The site on this target, an HTH crp-type domain-containing protein, poses a mixed chemical problem. Its exposed strand edges offer backbone hydrogen bonds, while beside them lies a patch of aromatic and aliphatic side chains bordered by arginines. A binder has to fit polar backbone and greasy surface at once, and the candidate here is a 64-residue minibinder. Every structure and outcome below is computed, and none comes from measurement.

Target sequence: MVRRYKTLADGRRQILGFSIPGDWIASSLGEEFSFSADAVDAVRAYSFTRDSVIALLVGQPEVLARFHDLAHAELAAAEEHMLLLGRRRSEEKIACFLLTMRERWARLGKRSVTVHLPMCRRDIADYLGVSMETVSRTLARFARDGIILLVPEGVRLLDTGSLEQLSGLEVSTK

Starting binder: MILITNPSDDDDAAEEDIESLSGVTAEIFRAFLDDGDYEELQFKKDDNGKVKLVKKKKKKKKKK

Computed backbone of the complex, before any changes:
Amino acid sequence: MVRRYKTLADGRRQILGFSIPGDWIASSLGEEFSFSADAVDAVRAYSFTRDSVIALLVGQPEVLARFHDLAHAELAAAEEHMLLLGRRRSEEKIACFLLTMRERWARLGKRSVTVHLPMCRRDIADYLGVSMETVSRTLARFARDGIILLVPEGVRLLDTGSLEQLSGLEVSTK
Amino acid sequence: MILITNPSDDDDAAEEDIESLSGVTAEIFRAFLDDGDYEELQFKKDDNGKVKLVKKKKKKKKKK
């Protein structure tokens, strides 16, 4: 897993996202990286130069179309993150995070009773725009209410129906 | 551009990695493997829990 972030002038960090296997990290073509990235745990990566990317796209219109699809999906994910940051309550943010991470791992075929969370509590807080104390308190409440089980490698979802309601993403009535 | 894949101890795992991928990601990766220059990077966690680069390997596109 790779975390992507920006640091404010006062030293506060905003995590832009977590990149997992199968994810691309695009740099801006023709300019410097607008963000920082580092690995949270063991990872393999393939780095392609800007010149190689440009040369390939010019020569292969079908690959350019795939890049457009990729860029569109990344923009949609960023818009959902902006909605979460600006409008979700702290409890909703944390519930959304757990459900989204489960789905992302499931799409990779990683079927575990545990949602893998290799990042620390601080990283989760800086991604969701809440305090670390809020993350810890909310997770403890979810555990106390029997919604989740906290384990060393992540979180086991016990009552996904309650977690979906807490997320405010969708009421499972339709 | 950087593609994130699963950690492995094997060198030259690009064909194995592409087989684990699907859709848009796999199509893009295949195109770059065939015609692009790239670097393969491996990061591992040490005994102190710090993540560091343990391998960096340059690849050149095949000559025809």

In the starting model, binder strands 1 and 2 both pair with the target strand running from V43 to F48, and strand 1 also bonds to the backbone of target G22, D23 and I25. Binder helix 2 lies across target W24, Y46, F48 and the neighbouring helical surface. All mutations are in the binder, and each mutant is built on the running best and compared with it.

## Mutant 1: positions 4, 29 and 45

I4Y+F29I+K45M gives a predicted loss. Binder Y4 keeps the backbone pairing and reaches target M1, and binder M45 meets target D41. However, binder F29 rests against target Y46 and F48, whereas isoleucine finds no lasting partner. Removing that ring is a plausible cause, though several binder hydrogen bonds to target R44 and Y46 also disappear.

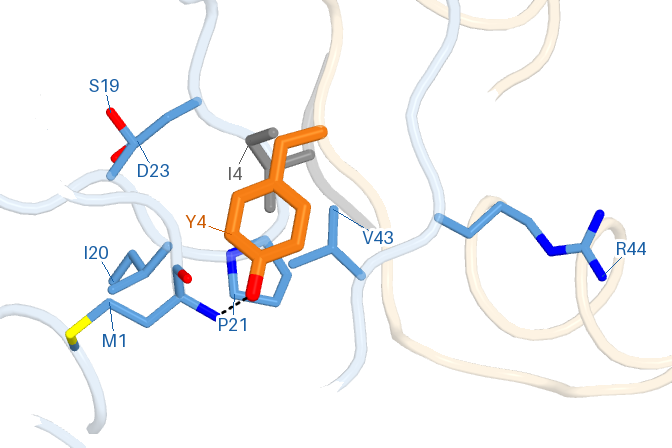
I4Y, with the old side chain gray and the new one orange, among target residues in blue, including M1, S19, I20 and P21. In every panel, a dashed line is a polar contact in that particular model; a bond that most other predictions lack is treated as absent in the text.

## Mutant 2: positions 29 and 44

F29I+K44Y is also a predicted loss. The binder cannot be placed reliably, so there are no new contacts to read. Binder K44 only grazes target A42 to begin with, which turns suspicion toward F29I again without isolating it.

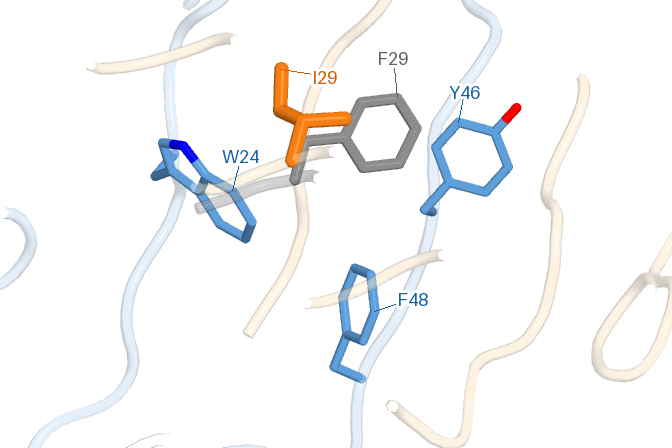
F29I beside target W24, Y46 and F48.

## Mutant 3: positions 18 and 41

With I18A+L41I the prediction is essentially unchanged, and the starting design remains the running best. Binder position 18 has no persistent target contact in either form. Binder position 41 bonds to target A45 through its backbone, which isoleucine does just as leucine does.

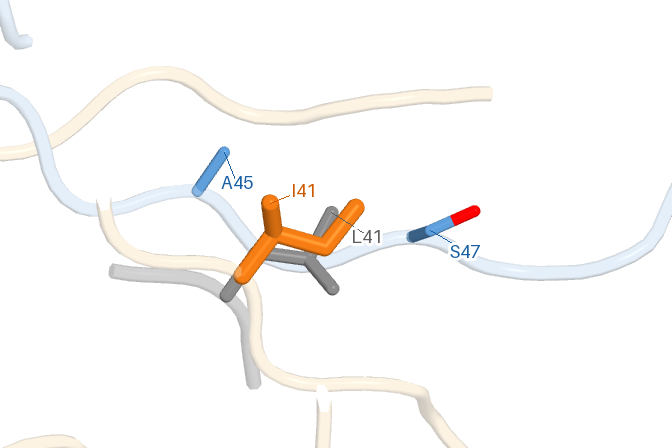
L41I with target A45 and S47.

## Mutant 4: positions 3, 41 and 43

A predicted loss follows L3A+L41Y+F43P, and the modelled complex is too uncertain to interpret. Alanine would remove most of the side chain that binder L3 sets against target G22 and W24. Proline lacks an amide hydrogen and could disturb the pairing of binder position 43 with target V43.

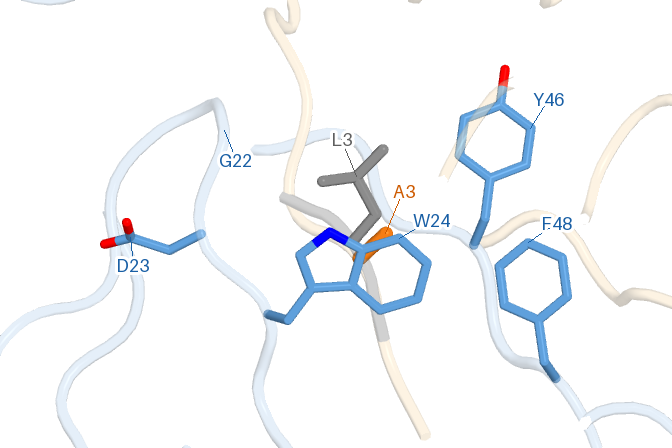
L3A near target G22, W24 and Y46.

## Mutant 5: positions 3, 29 and 43

L3T+F29H+F43M produces a large predicted loss. With no dependable placement, only the old contacts offer a clue. Binder L3 and F29 together cover target W24, Y46 and F48, and smaller, more polar replacements probably suit those rings poorly.

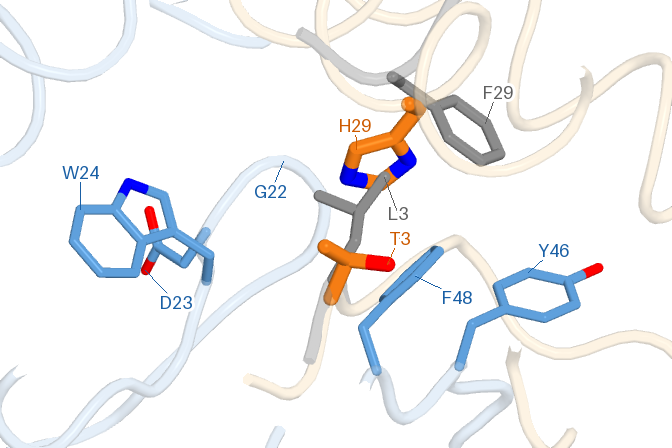
L3T and F29H with target G22, W24, Y46 and F48.

## Mutant 6: positions 14 and 27

For A14G+E27I the result is a predicted loss, again without a trustworthy arrangement of the chains. Glycine may loosen helix 1 where binder A14 touches target Y46, and isoleucine removes a negative charge beside target R66. Either could contribute.

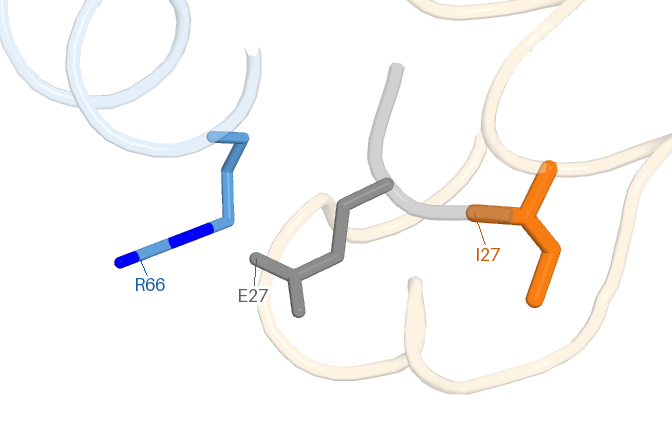
E27I beside target R66, with the mutant laid onto the earlier design's pose.

## Mutant 7: positions 17 and 36

D17V+G36L brings a large predicted gain and becomes the running best. Where glycine makes no stable contact, binder L36 reaches from its loop onto target F48, S52, V53 and L56. Binder V17 stays against target Y46 but gives up the aspartate's hydrogen bond to it and the salt bridge to target R44. Burying more of the hydrophobic patch is the likeliest explanation, although the two mutations are not tested separately.

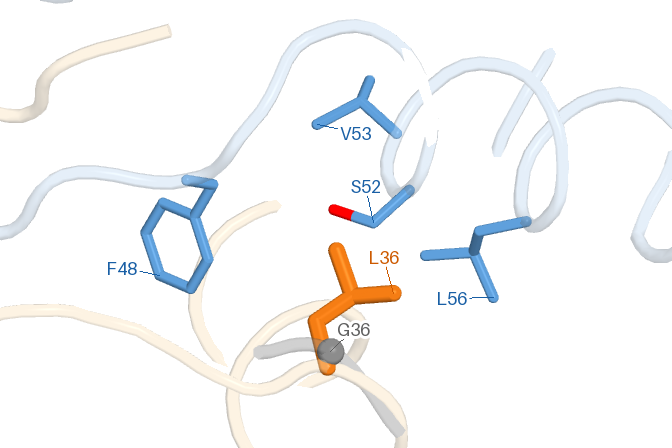
G36L with target F48, S52, V53 and L56.

## Mutant 8: positions 13 and 41

A13P+L41S yields a predicted gain, and both mutations are carried forward. Binder P13 has no regular target partner, and binder S41 keeps the backbone bond to target A45. Nearby, binder T5 and N6 gain hydrogen bonds to target R44 as binder D9 and D12 lose theirs. Proline may reshape the loop, but the direct contacts do not explain the gain.

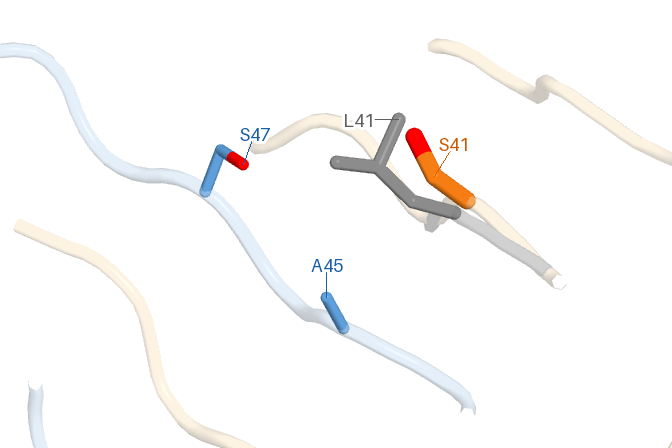
L41S next to target A45 and S47.

## Mutant 9: positions 3, 5 and 36

The predicted loss from L3I+T5M+L36A is large. Binder A36 touches only target S52, letting go of target F48, V53 and L56, which supports the idea that leucine's reach matters. Binder M5 also forfeits the threonine side chain's hydrogen bonds to target R44, while binder I3 retains the leucine's partners.

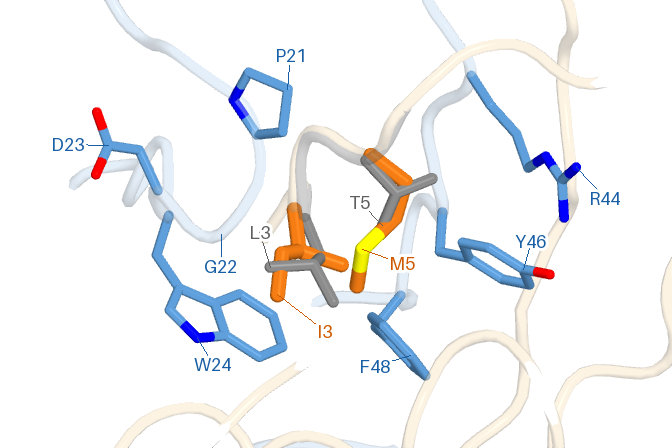
L3I and T5M among target G22, W24, R44 and Y46.

## Mutant 10: positions 35, 40 and 43

D35Y+E40V+F43Y is a predicted gain and takes over as the running best. Binder Y35 stays on target L56 but drops the hydrogen bond to target Q60. Binder V40 lies against target R44 and Y46, as the glutamate does, and binder Y43 remains paired with target V43 while leaving target A39. No new partner accounts for the gain; valine's preference for strands, or less charge beside nonpolar surface, may help.

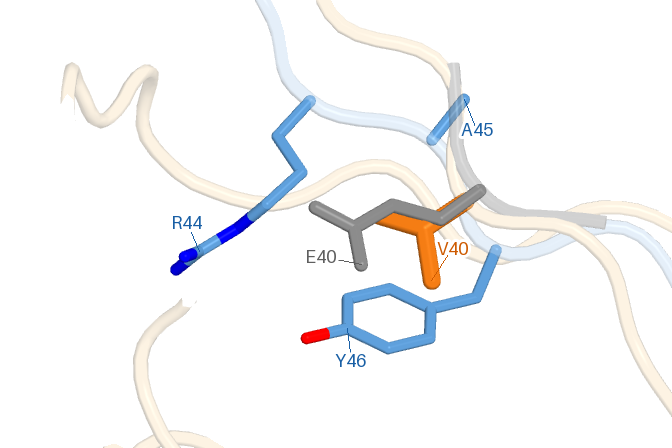
E40V alongside target R44, A45 and Y46.

## Mutant 11: positions 33 and 36

L33Q+L36Q leads to a predicted loss. Binder Q36 hydrogen-bonds to target S52 but abandons target F48, V53 and L56, while binder position 33 has only a marginal contact to lose. An exposed polar bond seems a poor exchange for hydrophobic burial.

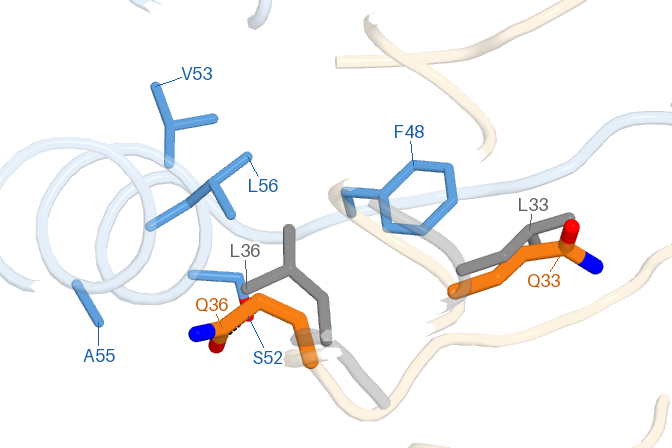
L36Q and L33Q with target F48, S52, V53 and L56.

## Mutant 12: positions 3 and 14

L3M+A14Q comes out as a predicted loss. Binder M3 keeps the leucine's contacts, and binder position 14 still only brushes target Y46. The cost may be indirect, since binder D12 loses a salt bridge to target R44, binder V17 leaves target Y46, and binder T25 loses its hydrogen bond to target G22.

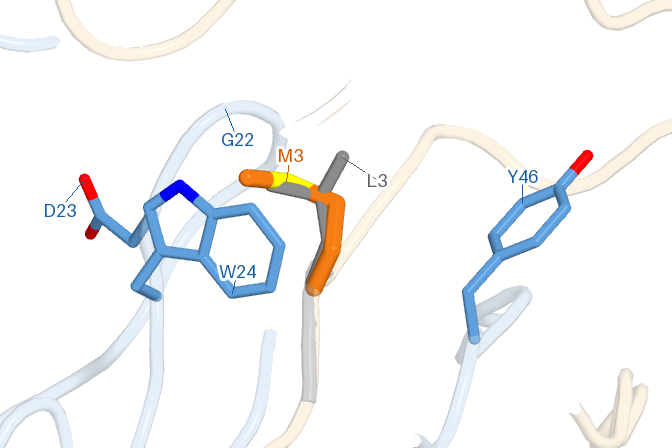
L3M against target G22, D23, W24 and Y46.

## Mutant 13: positions 2 and 27

The pair I2M+E27Y registers a predicted loss. Yet binder M2 adds contact with target A45, and binder Y27 reaches target V63 and hydrogen-bonds to target E62. Apart from a lost bond between binder T5 and target R44, the contacts offer little explanation. Touching more residues need not improve a design.

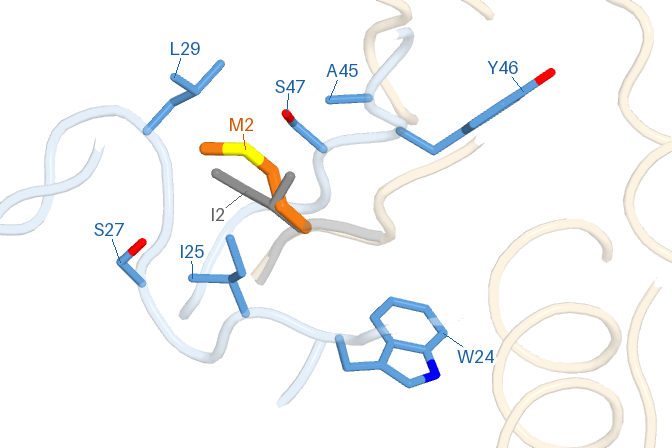
I2M near target I25, A45 and S47.

## Mutant 14: positions 3, 7 and 36

L3E+P7L+L36V causes a large predicted loss. Binder E3 leaves target G22 and W24 and loses its backbone bond to target Y46, and binder I4 unpairs from target D23. A charge in this nonpolar spot plausibly dislodges strand 1. In addition, binder L7 gives up the proline's hold on target A42 and V43, and binder V36 falls short of target V53.

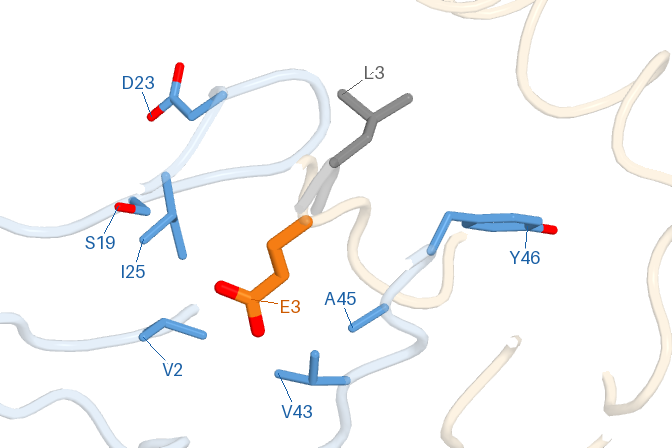
L3E with target I25, A45 and Y46.

## Mutant 15: positions 3 and 37

A large predicted loss accompanies L3M+D37E. Binder M3 retains the leucine's partners and binder E37 hardly meets the target, though binder T5 and D12 lose polar contacts with target R44. These modest shifts do not explain the size of the loss, but methionine at binder position 3 has now fared poorly in two combinations.

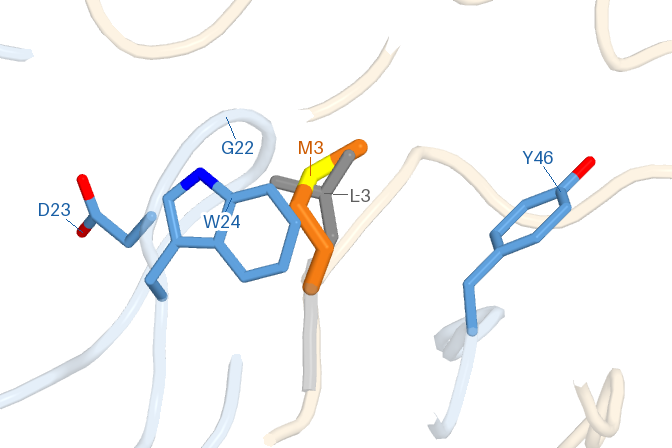
L3M beside target G22, D23, W24 and Y46.

## Mutant 16: positions 33, 40 and 44

L33F+V40K+K44S also shows a large predicted loss. The contacts largely survive, and binder F33 even reaches target Y46. Binder K40, however, puts a positive charge against target R44. Repulsion is a reasonable inference, since both glutamate and valine are accommodated there.

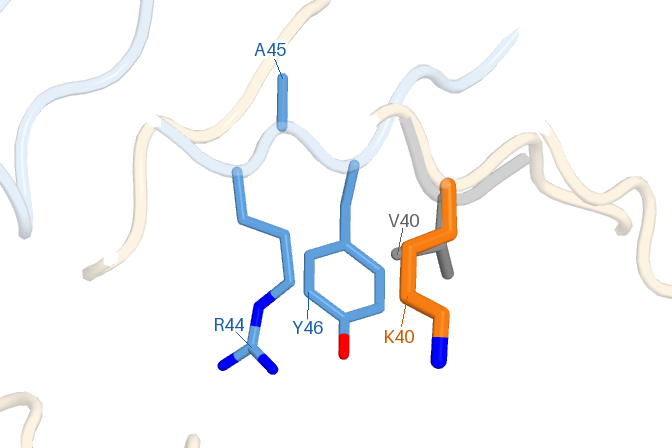
V40K next to target R44, A45 and Y46.

## Mutant 17: positions 3, 28 and 32

With L3F+I28L+F32L, the predicted loss is large. All three binder positions still touch target W24, but binder L32 no longer reaches target V53, and binder T25 loses its close fit against target G22. As every replacement is hydrophobic, the result suggests that shape matters around the tryptophan.

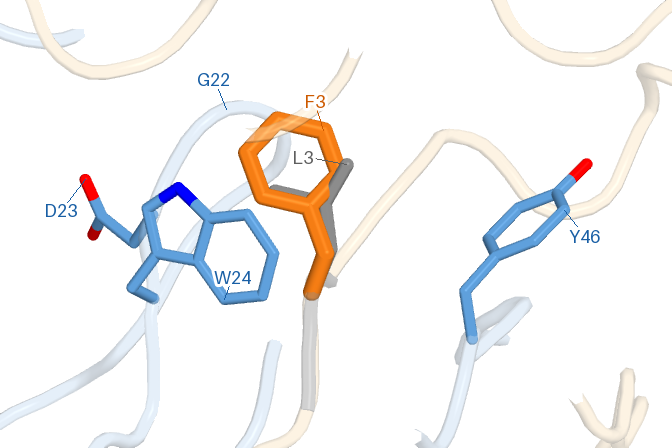
L3F among target G22, D23, W24 and Y46.

## Mutant 18: positions 17 and 39

V17K+E39F results in a large predicted loss, and the binder's position is unresolved. Lysine replaces a valine lying on target Y46 and may bring positive charge near target R44. Binder E39 pairs with target S47 through its backbone, so the part played by phenylalanine is unclear.

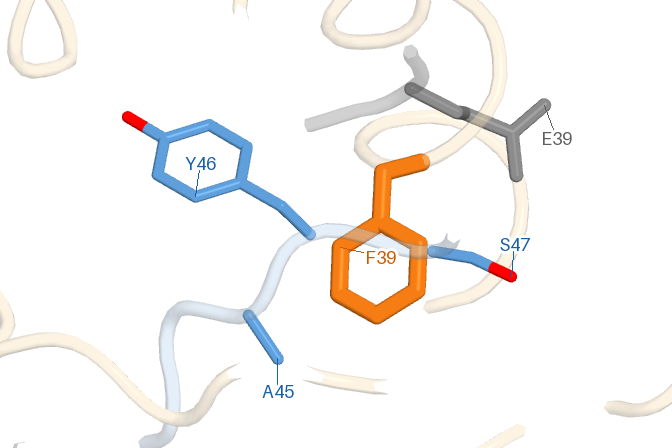
E39F with target A45, Y46 and S47.

## What the target wants

The best design overall is mutant 10, which carries A13P+D17V+D35Y+G36L+E40V+L41S+F43Y. It is a large predicted gain over the start, and its interface is modelled with confidence.

Final binder: MILITNPSDDDDPAEEVIESLSGVTAEIFRAFLDYLDYEVSQYKKDDNGKVKLVKKKKKKKKKK

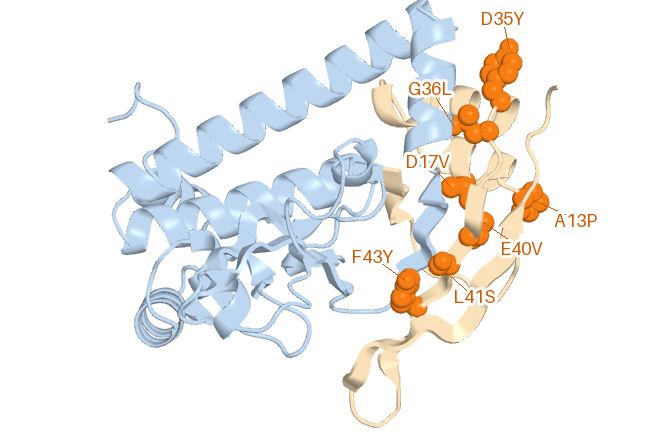
The whole final complex, with the target pale blue, the binder pale orange and the side chains that differ from the start as orange spheres.

The predictions favor a binder that keeps both strands paired with the target, through binder positions 1 to 5 and 39, 41 and 43. Binder position 41 works through its backbone and can be as small as serine, whereas threonine at binder position 5 adds side-chain hydrogen bonds to target R44.

On that frame, they favor closely fitted hydrophobic cover for target W24, Y46, F48, V53 and L56. In the binder this means leucine at 3, isoleucine at 28, phenylalanine at 29 and 32, and leucine at 36. Every mutant that replaces one of these is a predicted loss, though always in the company of other mutations. At the rim, the favored binder has valine at 17 and 40, against target Y46, and tyrosine at 35 and 43.

The predictions argue against short or polar side chains at binder position 36, removing the phenyl ring at 29, changing the charge or shape at 3, proline within a pairing strand, and lysine close to target R44.